Substitutions in a nanobody designed against a Streblomastix strix SH3 domain-containing protein

The target was an SH3 domain-containing protein from Streblomastix strix.

Target sequence: MSISSEYFEAIADYRGVKGDANYIAVMKGDVVRLIKKDKEWLTVQKDGDIGKVPKGILIQKENKISSEDIIGYN

Starting nanobody, numbered sequentially along the chain: EVQLVESGGGLVQPGGSLTLSCAASGFTVSSYAMAWYRQAPGKKRELVAAILRGDSIYYMDSVKGRFTISRDNAKNSVYLQMNSLRAEDTAVYYCARSGYGYSDRSSWGQGTLVTVSS

Predicted complex (target, then binder):
């Protein structure tokens, strides 16, 4: 699998899952690099952290994330 | 104490191969996302390869098919097999353990220099 050149911005905080290093924390406003898209998760890289963040709290830096993704993350 | 110690760097001709090793202590490599980064002089550090807890593996485009990341849980180590090396692969290579949560930051090794030159 290839590492993407796409970047996303967090529109809300996510704290990860306590005790599970598959999931990483992001703060609102953080810019992250896309590694892989899944149905409900993006695997992203933030500095030295790599892991899953909910798709619904990330928008593409070019502001092209669909409204269904955002609405579905309520 | 989390420690990561890289080794295996050196001088190699274009088309050659090297194996980088990363010996970890203070944590279990299978419990974290592990990655290799590299930084060439005057350039930003970039993610080269990652292996996640579920053994999903990702490579940057320019190394895909040439580099292989792996881990050996019995030796608590991570490796980067680098084949078909090119001059643009010249960099200091770092092993990193991903953090998780906002209070557990990533950990980095000291780096090992790879020089690809004829």

All structures and changes in binding were predicted by computation, and none was measured experimentally.

The first mutant carried A33S in CDR1, where alanine only grazed target I50. When it was introduced, predicted binding was essentially unchanged, and the starting design remained the parent. Serine made the same marginal contact, suggesting that a hydroxyl had little to offer beside this aliphatic side chain.

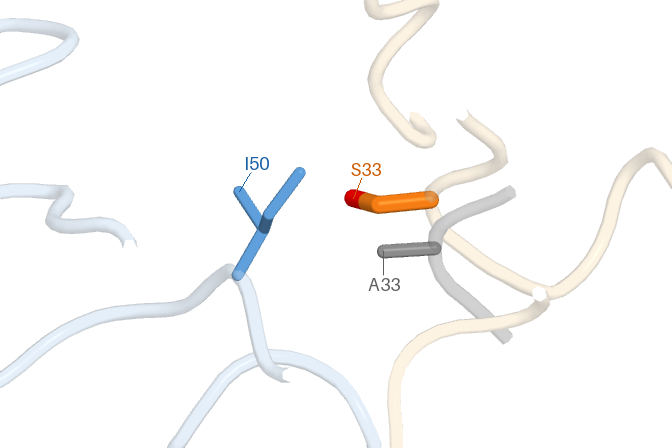
Binder substitution A33S beside target I50, with the old side chain in gray, the new one in orange and the target in blue. These views use one predicted model apiece and draw its polar contacts as dashes; the discussion ignores those that don't recur across predictions.

I57E + S98L replaced a CDR2 isoleucine that brushed target M1 and a CDR3 serine that lay against target D49 and hydrogen-bonded to the backbone of target I50. The pair was a setback for predicted binding and was dropped. No reliable pose was obtained. Leucine cannot make the serine's side-chain hydrogen bond, a plausible cause, although I57E may have contributed.

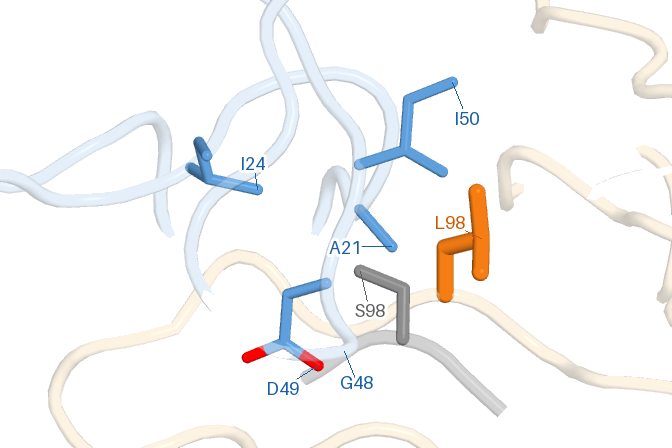
S98L with target A21, I24, G48, D49 and I50.

R53I removed a CDR2 arginine that formed a salt bridge with target D20 and touched target A21 and N22. The predicted effect was stronger binding, and this mutant became the parent. Isoleucine kept the A21 and N22 contacts without the salt bridge. Binder A33, L52 and S56 gained contacts with target I50, T43 and K36, respectively, while binder L47 lost target I3 and binder Y58 lost target M1 and K36. A compact nonpolar residue may have let the neighboring loops settle more favorably.

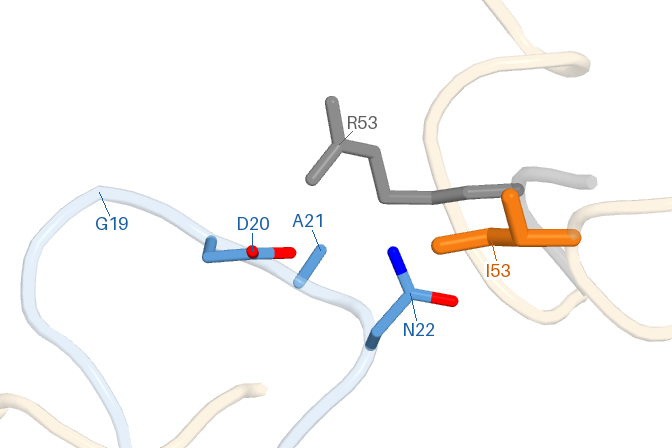
R53I with target G19, D20, A21 and N22.

Y32L changed a CDR1 tyrosine resting on target A21. When it was introduced into the parent, predicted binding was greatly weakened, and it was discarded. The mutant could not be placed with confidence, but the loss suggested that leucine could not stand in for the broad tyrosine ring.

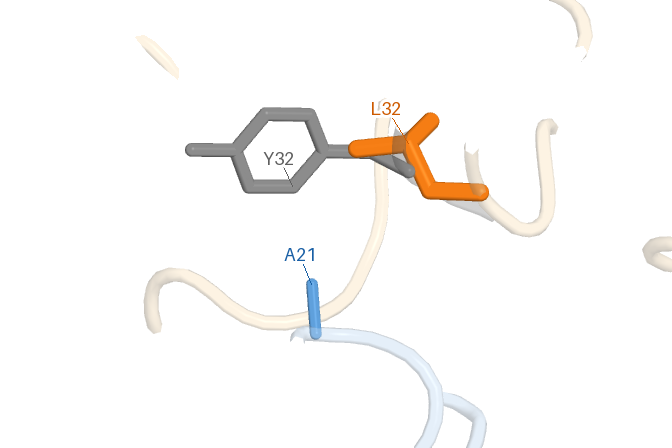
Y32L with target A21.

S56D + D104T altered a CDR2 serine touching target K36 and a CDR3 aspartate with no consistent target contact. The pair improved predicted binding and was carried forward. Binder D56 formed a salt bridge with target K36, and binder Y102 gained contact with target R15. Charge pairing offered the most direct explanation, but neither substitution was tested alone.

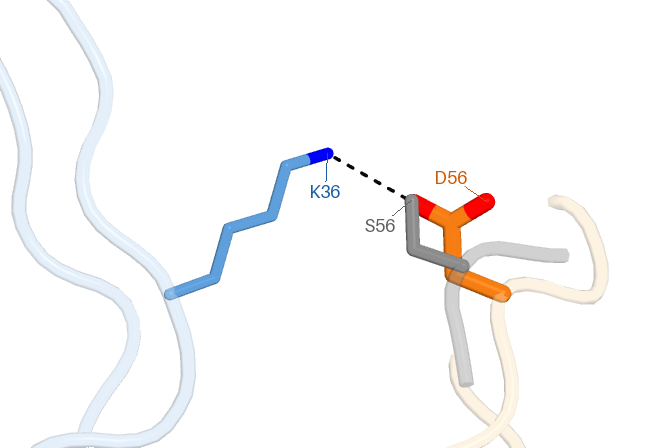
S56D with target K36.

In A33L + Y100L, the original alanine contacted target I50, and the CDR3 tyrosine covered target G19, D20 and A21. The predicted effect was weaker binding, so the parent was retained. The pose shifted, with binder L33 still on target I50 and binder L100 touching target A21 and making a backbone hydrogen bond with target A25. The backbones of binder G99 and G101 gained bonds to target G48 and D49, but G101 lost its bond to target Y23, and binder Y102 moved from target R15 to V26. The new arrangement apparently did not repay what was lost, and either leucine could have been responsible.

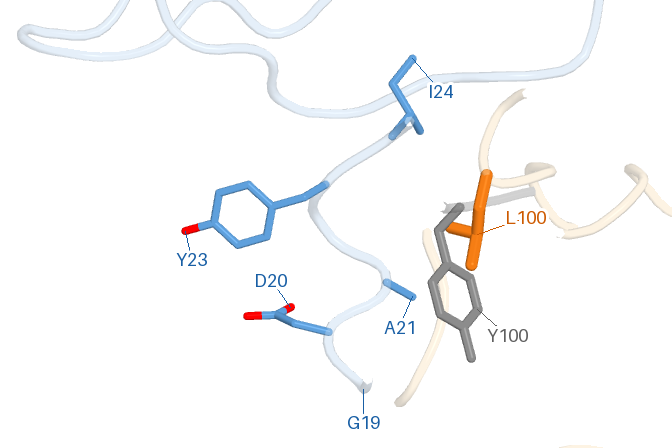
Y100L with target G19, D20, A21, Y23 and I24.

A50I + S98Y enlarged two binder residues near target I50: a CDR2 alanine that scarcely reached it and the serine bonded to its backbone. This was a major setback for predicted binding and was rejected. No dependable pose emerged. Crowding around target I50 or loss of the serine hydrogen bond could have accounted for the result.

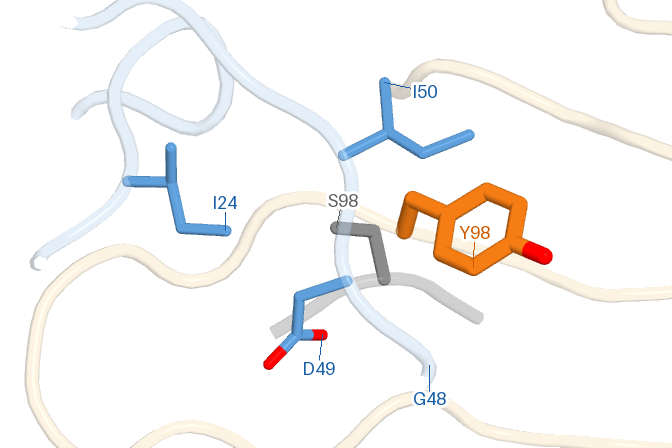
S98Y with target I24, G48, D49 and I50.

S106D replaced a CDR3 serine lying against target G48. Binding was expected to become much weaker, and the parent was kept. The mutant's position on the target was uncertain. A carboxylate here may have been repelled by target D47 and D49, which flank the glycine.

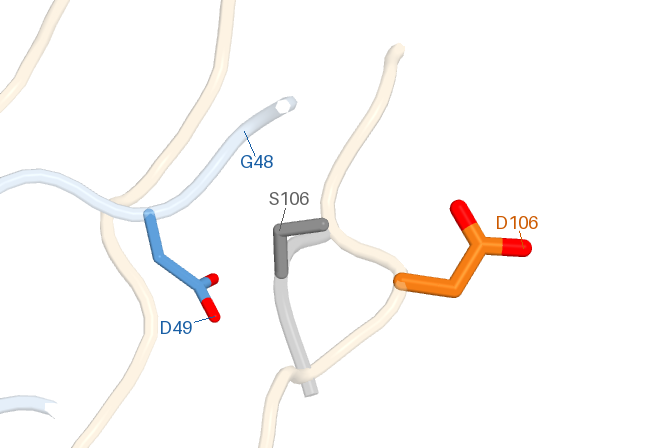
S106D, overlaid on the parent's pose, with target G48 and D49.

A33I + Y100R again changed the alanine on target I50 and the tyrosine on target G19, D20 and A21. When both were introduced, modelled binding stayed about the same, and they were not adopted. Binder I33 kept the I50 contact, while binder R100 touched target D20, A21 and I24 and bonded backbone to backbone with target A25. Binder G99, G101 and Y102 changed partners as in the double leucine mutant, so that rearrangement alone probably did not explain the earlier loss.

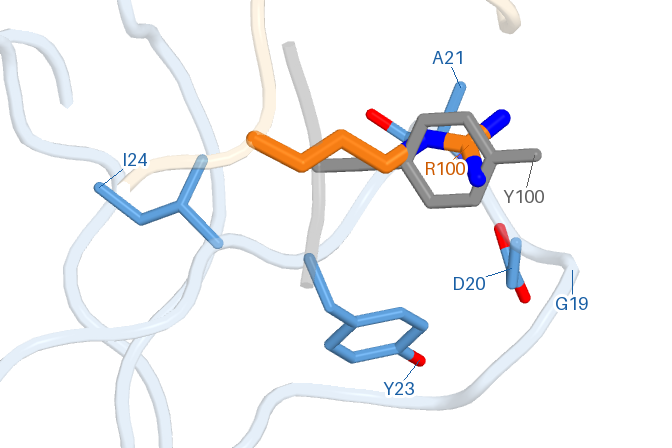
Y100R with target G19, D20, A21, Y23 and I24.

I53R restored arginine where isoleucine contacted target A21 and N22. The reversion was a large setback for predicted binding and was discarded. Arginine regained the salt bridge with target D20 and still touched N22, but it no longer contacted A21, and binder A33 lost target I50. Nonpolar packing thus appeared to be worth more here than the charge pair.

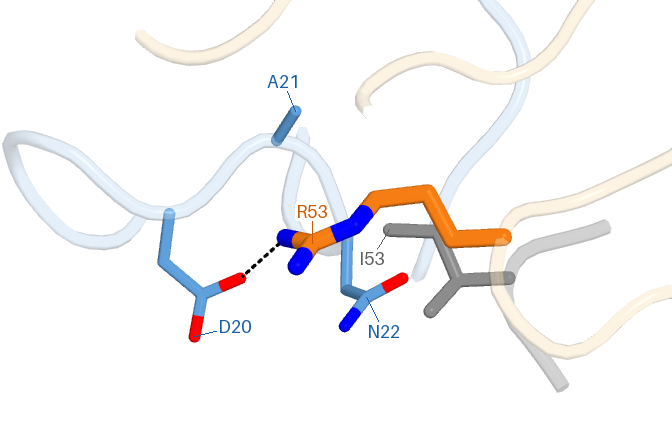
I53R with target D20, A21 and N22.

A33I + Y100I put isoleucines in place of the alanine on target I50 and the tyrosine spanning target G19 to A21. Binding was predicted to be neither stronger nor weaker, and the parent stood. Binder I33 touched target I50, and binder I100 touched target A21 and I24, with a backbone bond to A25. The backbone bond of binder G99 switched from target D49 to G48, and that of binder G101 from target Y23 to D49. Tyrosine therefore seemed dispensable at position 100, at least alongside I33.

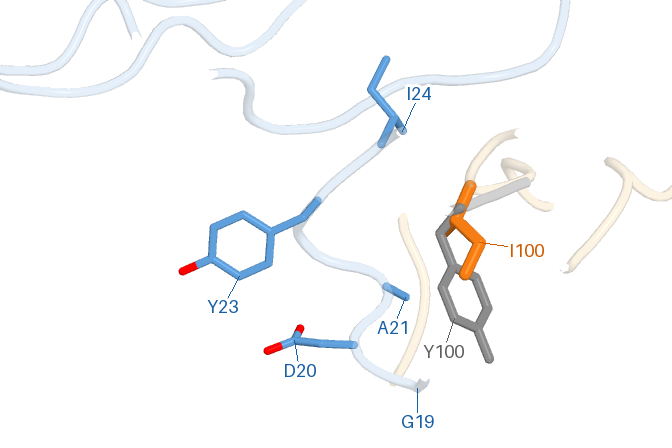
Y100I with target G19, D20, A21, Y23 and I24.

I53R + S103D changed the isoleucine on target A21 and N22 together with a CDR3 serine that had no persistent target contact. When the pair was introduced, predicted binding weakened, and it was dropped. Binder R53 touched both target residues without forming a salt bridge, and binder D103 found no stable partner. The result again suggested a preference for isoleucine, though the contacts did not clearly explain why the loss was smaller than with I53R alone.

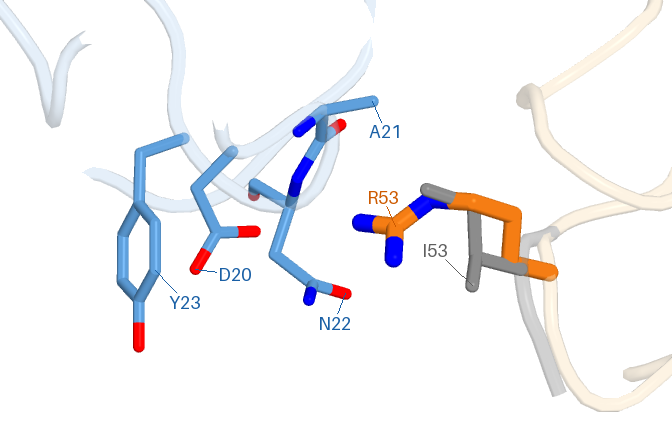
I53R with target D20, A21, N22 and Y23.

Y58L replaced a CDR2 tyrosine lying across target M1, I35 and K36. It was a setback for modelled binding and was not kept. Leucine touched target M1, I3 and I35 but not K36, and binder A33 lost target I50. The longer aromatic side chain may have seated the binder better on the target strand bearing I35 and K36.

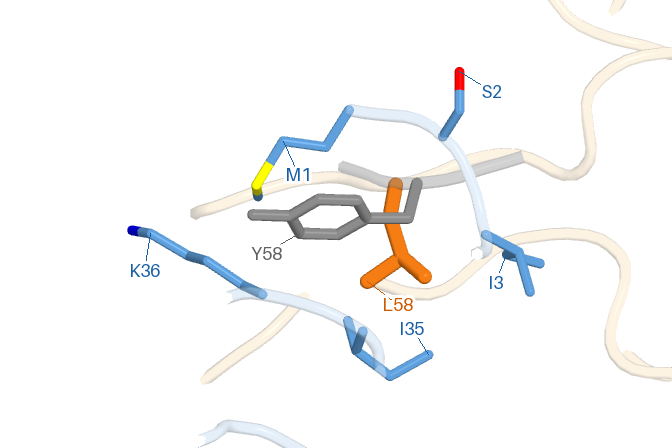
Y58L with target M1, S2, I3, I35 and K36.

I57T + S106P altered the isoleucine that brushed target M1 and the serine on target G48. The computed effect was stronger binding, and the mutant became the parent. Binder T57 had no lasting target contact, and binder P106 stayed on G48. Binder L52 gained contact with target I35, and binder G99 added a backbone hydrogen bond with target G48. Proline may have steadied CDR3, although its contribution could not be separated from that of I57T.

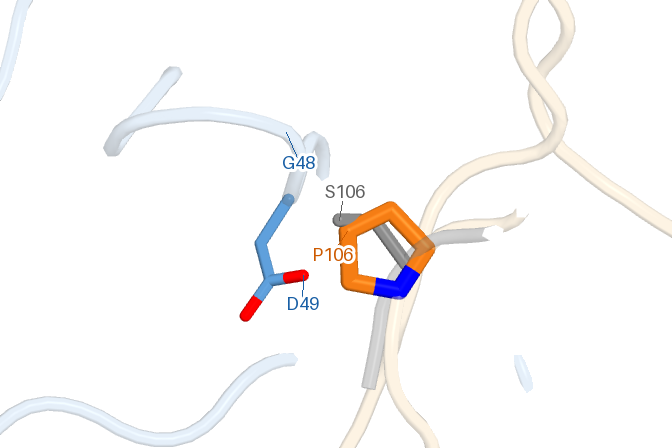
S106P with target G48 and D49.

L52P changed the CDR2 leucine nestled against target I35 and T43. When it was introduced, predicted binding fell sharply, and leucine was retained. Proline reached only T43, and binder S98 gained contact with target I50. Loss of hydrophobic contact with I35, perhaps with strain in the CDR2 backbone, was the probable cause.

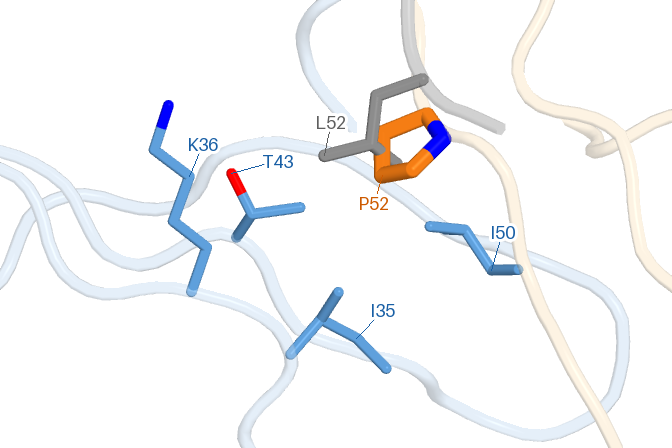
L52P with target I35, K36, T43 and I50.

L52T + P106Y replaced the same leucine on target I35 and T43, along with the proline on target G48. The pair was a severe setback for predicted binding and was rejected. No trustworthy pose was available. Threonine may have been too short to reach I35, or tyrosine too bulky beside G48.

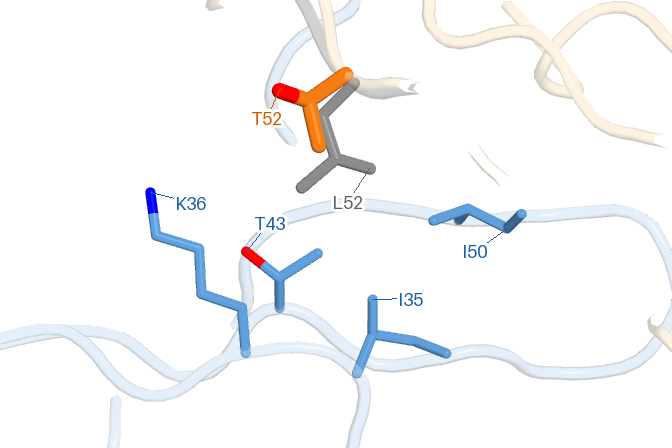
L52T, overlaid on the parent's pose, with target I35, K36, T43 and I50.

The best design carried R53I + S56D + I57T + D104T + S106P. Its predicted binding was far better than that of the starting nanobody, and its interface was modelled with moderate confidence.

Final sequence: EVQLVESGGGLVQPGGSLTLSCAASGFTVSSYAMAWYRQAPGKKRELVAAILIGDDTYYMDSVKGRFTISRDNAKNSVYLQMNSLRAEDTAVYYCARSGYGYSTRPSWGQGTLVTVSS

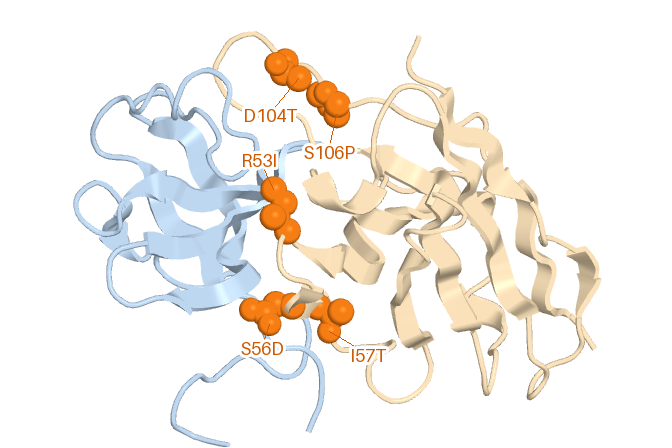
The final complex, with the target in pale blue, the binder in pale orange and side chains that differ from the start as orange spheres.

Overall, the predictions favored nonpolar and aromatic contacts from CDR1 and CDR2: binder Y32 and I53 on the target loop around A21, and binder L52 and Y58 on target I35. They also favored aspartate at binder position 56, facing target K36, and proline at 106, against target G48, although each arrived with a second substitution. In CDR3, the preferred design kept small residues, S98, G99 and G101, hydrogen-bonded to target G48 through I50 and to target Y23. Binder positions 33 and 100 were more permissive, accepting isoleucine paired with arginine or isoleucine without gain, though two leucines fared worse. The predictions argued against arginine at binder position 53 despite its possible salt bridge, aspartate at 106, proline at 52, leucine in place of Y32 or Y58 and, on the evidence of double mutants only, bulky residues at 98.